Target, a VOC domain-containing protein from Actinomycetes: MAAMTLALGMITVDALAPAPLATWWADQLGGRIVEENDGYFVVVAVGEGTPLFAFQQVEDPTPGKNRIHLDLTTDDLESEVERLVAAGATKIADREMPGFAWVTLADPDGNQFCVSARHEAEATS

Starting antibody Fv, with heavy (H:) and light (L:) chains each numbered sequentially: VH: EVQLVQSGAEVKKPGSSVKVSCKASGYDFEYSGVSWVRQAPGQGLEWMGEIQLLYGTIYYAQKFQGRVTITADESTSTAYMELSSLRSEDTAVYYCARVSIVIRAIQYWGQGTLVTVSS VL: NFMLTQPHSVSESPGKTVTISCTRSSGDIKGSYVQWYQQRPGSAPTTVIYRNRRKHSGVPDRFSGSIDSSSNSASLTISGLKTEDEADYYCQSRDSSTGHAVFGGGTKLTVL

Predicted structure:
Amino acid sequence: MAAMTLALGMITVDALAPAPLATWWADQLGGRIVEENDGYFVVVAVGEGTPLFAFQQVEDPTPGKNRIHLDLTTDDLESEVERLVAAGATKIADREMPGFAWVTLADPDGNQFCVSARHEAEATS
Amino acid sequence: EVQLVQSGAEVKKPGSSVKVSCKASGYDFEYSGVSWVRQAPGQGLEWMGEIQLLYGTIYYAQKFQGRVTITADESTSTAYMELSSLRSEDTAVYYCARVSIVIRAIQYWGQGTLVTVSS
Amino acid sequence: NFMLTQPHSVSESPGKTVTISCTRSSGDIKGSYVQWYQQRPGSAPTTVIYRNRRKHSGVPDRFSGSIDSSSNSASLTISGLKTEDEADYYCQSRDSSTGHAVFGGGTKLTVL
């Protein structure tokens, strides 16, 4: 393929309090905080080949449902959902279609995201 | 804690070169930038250039283009600034400073390195 | 390239408020973030304000930064002046087309 002119370098989430939210996401994704900027702009590195995940202080985060929705995968969906809820996420809904299931959750600030199993489609019969 | 520790003072002859080192600690060096700023005696701050390690980008102020070389060694967390063809007006304190990835703001400064150019 | 113009010096009594201006010669002041640095005699600079108004860790609340679009300028305001605030202050911004940093000429603050 030809070289791309854009690359996804960073995903930035607006927050009233970036540091605790950044710490929460770093814990869930196995990442680390690489910049704190006095709590105003906190940057998490997750791993090679993954965009940086950042949290920016704003005084008035946009209300309502987030328009950008992260889709994450895991090896064991049920166990991971239980772990996320115990860590402070809120379970919103179980979702499914033939051969594919996922769970919608909200992070501690109410930003929704989905989790699915990496091999869920193979499990259908 | 973030620290930037620079090499010691140097006395140089006109026409020679100087290479100042800046060893970083207390943060992830590869996820940051390093700016170089000098200050002649009794004068203000003058930006020389900057390296952004994450993106591999190097900026040189037009005044120093062709005379300054900025490099870094990630394995030792050390940035370097080399200024060639020295003249007496290059006598200054040279600072390195850590620059944030996205904001590109200088937030931490080294202690400074005095370079004196005299015959 | 643009210039950032600061008054050469300002003075004020302890307990009072001082404002140091930083005027951009061309292009919009809002086009890039403005930083402020403090330099006490014989010392390296330290960062006071970045991103127009964000205080760096350890900077007292009496320091504040602001932007005025009508005068195309940034300002550093220090209230409740203390003798320890006596220093040189530099504003700094970036040329968005080149990424190059631009420093103001500096302002010497004297606290009488």

Every structure here, and every gain, loss or tie in binding, is computed rather than measured.

## Mutant 1

H:Tyr31 rests against target Val34, Ala45 and Leu52. Does H:Y31F make the antibody a less effective binder?

Prediction: No, about equally effective, so the starting design remains the incumbent. Phenylalanine covers the same hydrophobic patch, suggesting that the hydroxyl adds little.

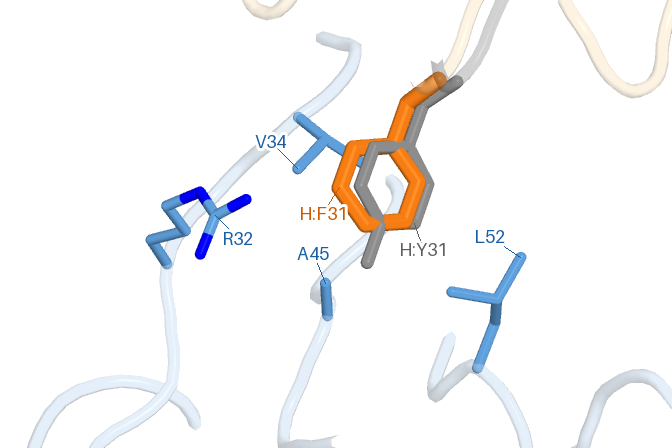
H:Y31F by target Arg32, Val34, Ala45 and Leu52, with the old side chain gray, the new one orange and target residues blue. The close-ups each come from a single predicted structure, whose polar contacts are dashed; the discussion ignores those that don't recur across predictions.

## Mutant 2

H:Arg98 and H:Ser100 graze target Glu35, H:Ile103 meets target Asn37 and Phe41, and L:Tyr50 hydrogen-bonds to target Asp38 and the Asn37 backbone. Would you regret ordering H:R98F+H:S100K+H:I103L+L:Y50L?

Prediction: Probably; binding gets far worse. No reliable complex emerges. Leucine cannot make the tyrosine's hydrogen bonds, but the cause is not isolated.

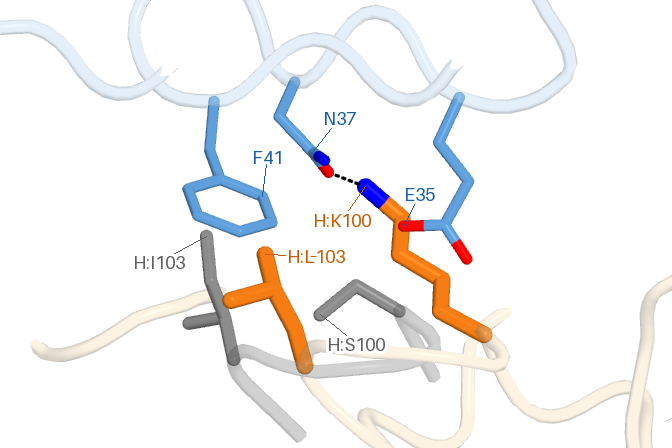
H:I103L+H:S100K by target Glu35, Asn37 and Phe41.

## Mutant 3

H:Gln107 hydrogen-bonds to target Asn37. Might H:Q107R bind more poorly?

Prediction: Yes, poorer binding is expected. Arginine keeps that bond and adds a salt bridge to target Asp38. However, H:Ile103 loses its packing against target Asn37 and Phe41, and L:Arg51 its bond to target Gln56. The longer side chain may unsettle its neighbors.

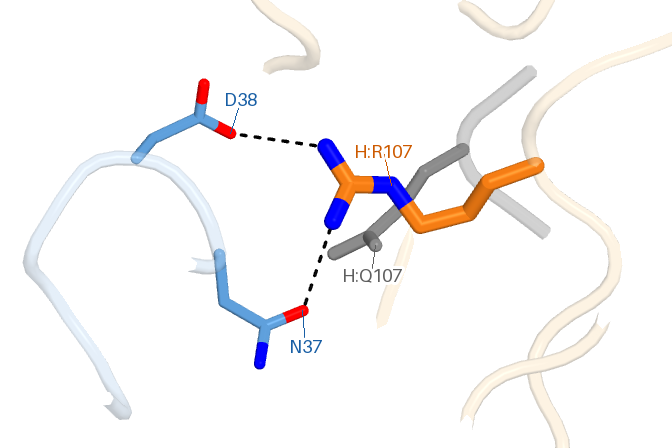
H:Q107R by target Asn37 and Asp38.

## Mutant 4

H:Arg98, at the base of CDR-H3, only brushes target Val34 and Glu35. Would you expect H:R98G to loosen the antibody's hold?

Prediction: Yes, greatly, and its placement becomes uncertain. Such slight contacts do not explain this; arginine may support a loop shape that flexible glycine cannot.

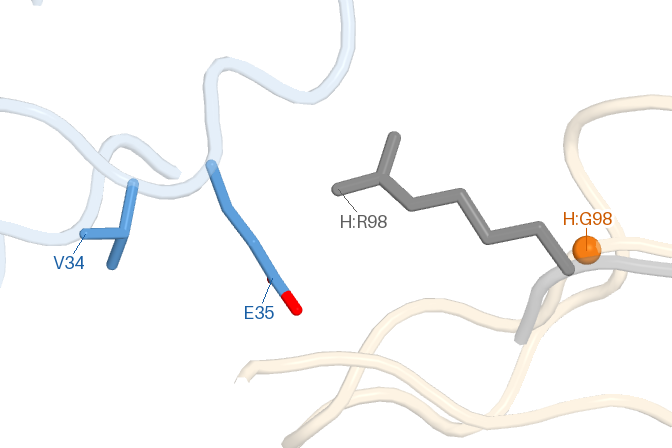
H:R98G by target Val34 and Glu35.

## Mutant 5

H:Tyr31 covers the hydrophobic patch, H:Val99 and H:Ser100 skim target Glu35, and L:Arg54 contacts target Tyr40 and Gln57. Does binding go down after H:Y31D+H:V99N+H:S100N+L:R54H?

Prediction: Yes, steeply, with no dependable binding mode. Burying aspartate against nonpolar residues is a plausible cost, though the other changes may contribute.

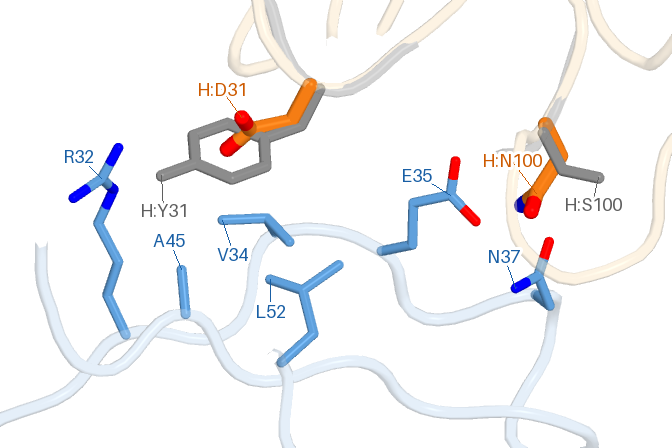
H:Y31D+H:S100N, laid onto the incumbent's pose, by target Arg32, Val34, Glu35, Asn37, Ala45 and Leu52.

## Mutant 6

Does H:Y31Q, replacing the ring that lies on target Val34, Ala45 and Leu52, make binding less effective?

Prediction: Yes, far less effective, and no convincing complex forms. Since phenylalanine is tolerated, the patch seems to need a nonpolar partner, which an amide cannot provide.

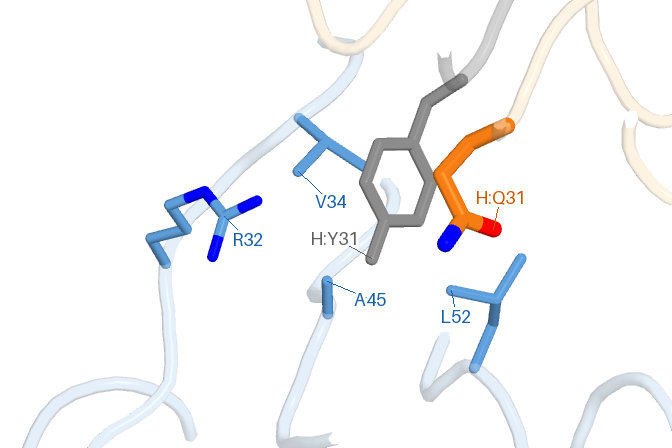
H:Y31Q by target Arg32, Val34, Ala45 and Leu52.

## Mutant 7

H:Asp28 forms a salt bridge with target Arg32 and leans on target Val34, while H:Leu54, H:Arg98 and L:Lys55 make only glancing contacts. Is H:D28R+H:L54Q+H:R98G+L:K55T an order you would regret?

Prediction: Probably; binding is much worse and the pose unresolved. H:R98G is damaging enough alone, so any repulsion between H:Arg28 and target Arg32 remains conjecture.

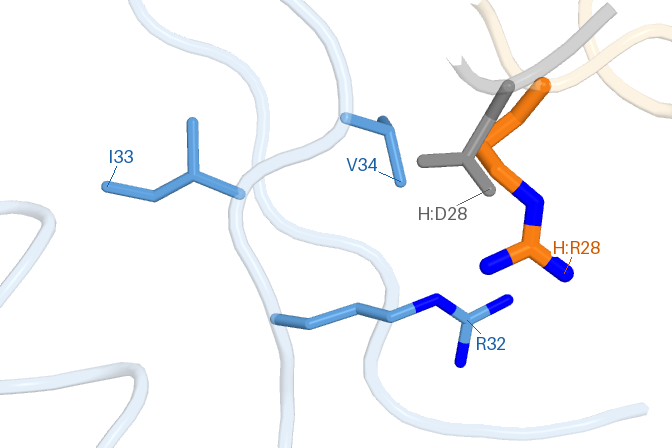
H:D28R by target Arg32, Ile33 and Val34.

## Mutant 8

H:Leu54, H:Ser100 and L:Lys55 touch the target lightly, while L:Arg54 engages target Tyr40 and Gln57. Might H:L54Y+H:S100K+L:R54M+L:K55I bind more poorly?

Prediction: No; binding should be similar, and the incumbent stays. H:Tyr54 settles against target Leu52, H:Lys100 reaches target Glu35 and Asn37, and L:Met54 keeps only target Tyr40. Meanwhile H:Tyr31 loses target Leu52, and H:Ile103 and H:Gln107 lose target Asn37, so gains and losses may cancel.

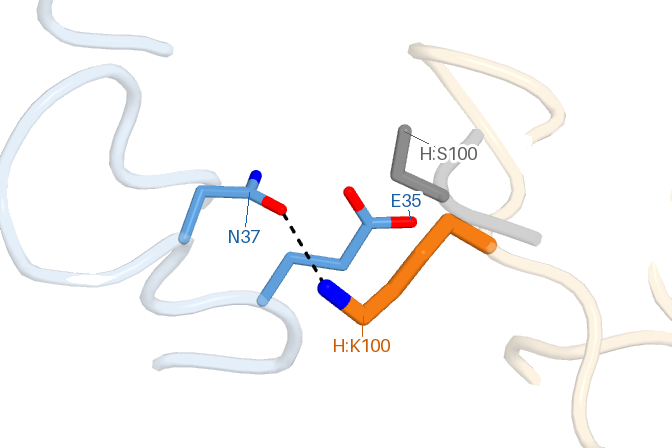
H:S100K by target Glu35 and Asn37.

## Mutant 9

L:Arg54, in CDR-L2, lies against target Tyr40 and hydrogen-bonds to target Gln57. Would you expect L:R54L to loosen the hold?

Prediction: No, it tightens, making this the new incumbent. Leucine retains the Tyr40 contact, and the L:Lys55 backbone gains a hydrogen bond to that target residue. Bonds to target Gln56 and Gln57 disappear, suggesting that fit around the aromatic ring matters more.

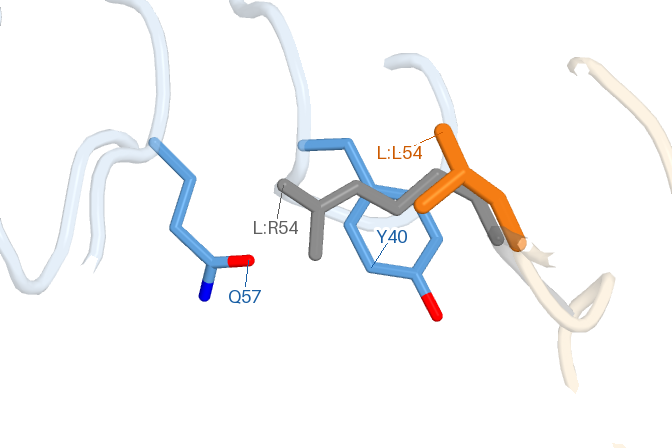
L:R54L by target Tyr40 and Gln57.

## Mutant 10

H:Tyr31 still spans target Val34, Ala45 and Leu52. Does H:Y31L render the new incumbent less effective at binding?

Prediction: Yes, less effective. Leucine reaches only target Val34, and a new bond from H:Arg98 to that residue's backbone does not compensate. The patch apparently rewards a ring's breadth as well as hydrophobicity.

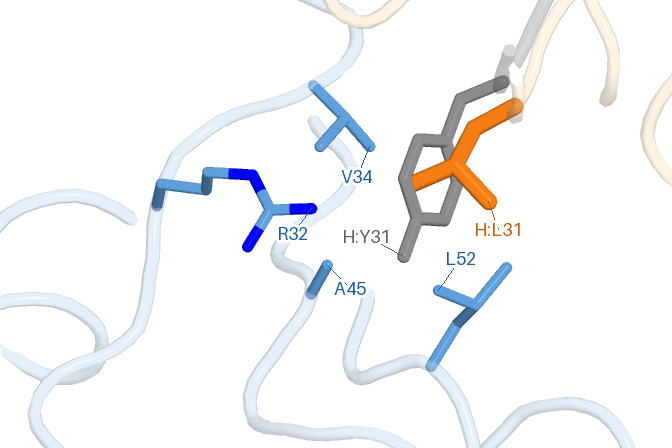
H:Y31L by target Arg32, Val34, Ala45 and Leu52.

## Mutant 11

H:Gln52 has no stable target contact, H:Ile103 and H:Gln107 meet target Asn37, and L:Leu54 meets target Tyr40. Would you regret ordering H:Q52N+H:I103L+H:Q107M+L:L54R?

Prediction: No, binding improves, and this becomes the incumbent. H:Leu103 spans target Asn37, Tyr40 and Phe41, restored L:Arg54 regains target Gln57, and H:Arg98 bonds to the target Val34 backbone. H:Met107 gives up the glutamine's hydrogen bond, and H:Asn52 stays out of contact. Leucine's branching may suit the aromatic pair, but its effect is not isolated.

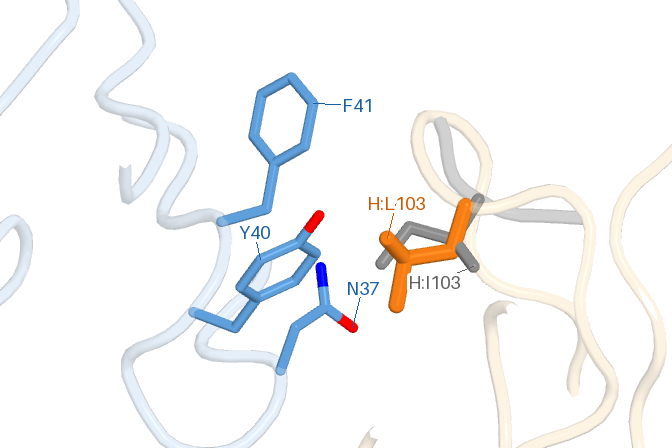
H:I103L by target Asn37, Tyr40 and Phe41.

## Mutant 12

H:Leu54 grazes target Leu52, H:Ser100 bonds to target Glu35, H:Val102 nestles against target Met10, Phe41 and Val43, and L:Arg51 holds target Tyr40. Might H:L54I+H:S100I+H:V102T+L:R51T bind more poorly?

Prediction: Yes, far poorer binding is expected. H:Ile54 and L:Thr51 make no lasting contact, and H:Ile100 touches target Glu35 without bonding. H:Thr102 bonds to that glutamate but leaves target Val43, and H:Ile101 loses its backbone bond. A hydroxyl at a nonpolar site and reduced contact with target Tyr40 may both hurt.

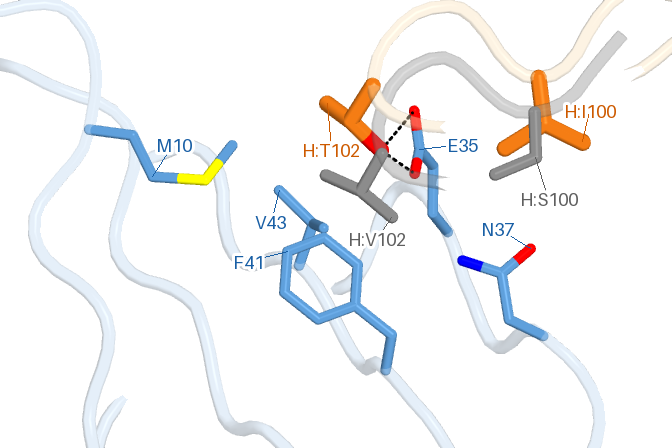
H:V102T+H:S100I by target Met10, Glu35, Asn37, Phe41 and Val43.

## Mutant 13

H:Gly33, H:Val34, H:Leu53 and L:Gly31 all lack consistent target contact. Would you expect H:G33A+H:V34H+H:L53T+L:G31D to loosen the hold?

Prediction: No, it tightens, and this mutant takes over as incumbent. The new residues also stay clear of the target. L:Tyr50 gains contact with target Tyr40, while H:Glu30 loses its salt bridge to target Arg32. The contacts do not explain the gain; altered loop positioning might.

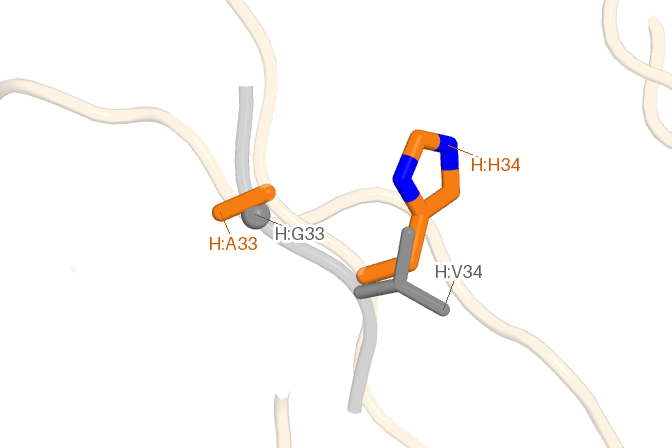
H:G33A+H:V34H, with no target residue near enough to draw.

## Mutant 14

H:Val99 brushes target Glu35, to which the H:Ile101 backbone bonds. H:Leu103 covers target Asn37, Tyr40 and Phe41, and L:Ser57 bonds to target Asp38. Does binding go down after H:V99I+H:I101L+H:L103K+L:S57G?

Prediction: Yes, sharply, leaving no trustworthy pose, so the incumbent stands. Burying lysine's charge and removing serine's hydroxyl are plausible but inseparable causes.

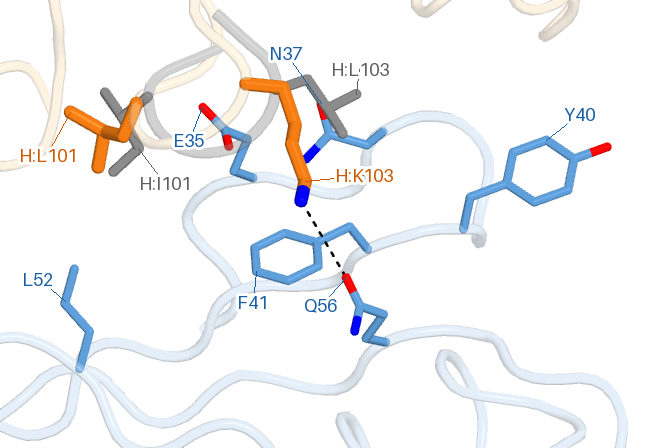
H:L103K+H:I101L by target Glu35, Asn37, Tyr40, Phe41, Leu52 and Gln56.

## What the predictions favor

Mutant 13 is the best design, predicted to bind far better than the start. It carries H:G33A+H:V34H+H:Q52N+H:L53T+H:I103L+H:Q107M+L:G31D.

Its sequence: VH: EVQLVQSGAEVKKPGSSVKVSCKASGYDFEYSAHSWVRQAPGQGLEWMGEINTLYGTIYYAQKFQGRVTITADESTSTAYMELSSLRSEDTAVYYCARVSIVLRAIMYWGQGTLVTVSS VL: NFMLTQPHSVSESPGKTVTISCTRSSGDIKDSYVQWYQQRPGSAPTTVIYRNRRKHSGVPDRFSGSIDSSSNSASLTISGLKTEDEADYYCQSRDSSTGHAVFGGGTKLTVL

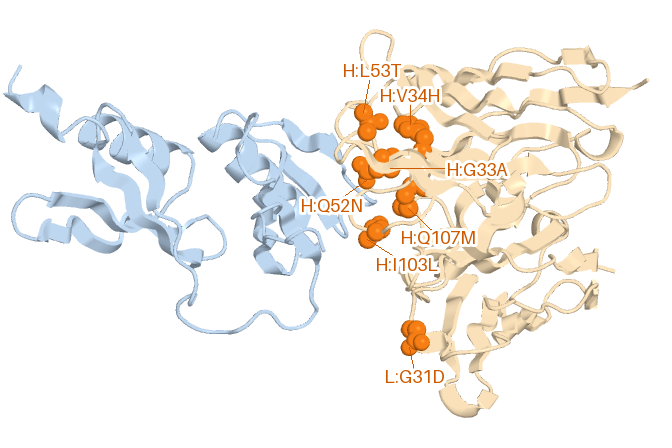
The final complex, with the target pale blue, the binder pale orange and side chains that differ from the start as orange spheres.

Single changes give the clearest guidance. The predictions favor an aromatic ring at H:31, over target Val34, Ala45 and Leu52, and keeping H:Arg98. At L:54 they favor a side chain that lies against target Tyr40: leucine beats arginine in isolation, although the best design carries arginine.

Combined changes suggest, less firmly, aliphatic residues at H:102 and H:103 around target Phe41. The modelled polar contacts to preserve link H:Asp28 to target Arg32, H:Ser100 and the H:Ile101 backbone to target Glu35, L:Arg51 to target Tyr40, and L:Tyr50, L:His56 and L:Ser57 to target Asp38.

The predictions disfavor glutamine or leucine at H:31, glycine at H:98, arginine at H:107 and, tentatively, polar or charged side chains at H:102 and H:103.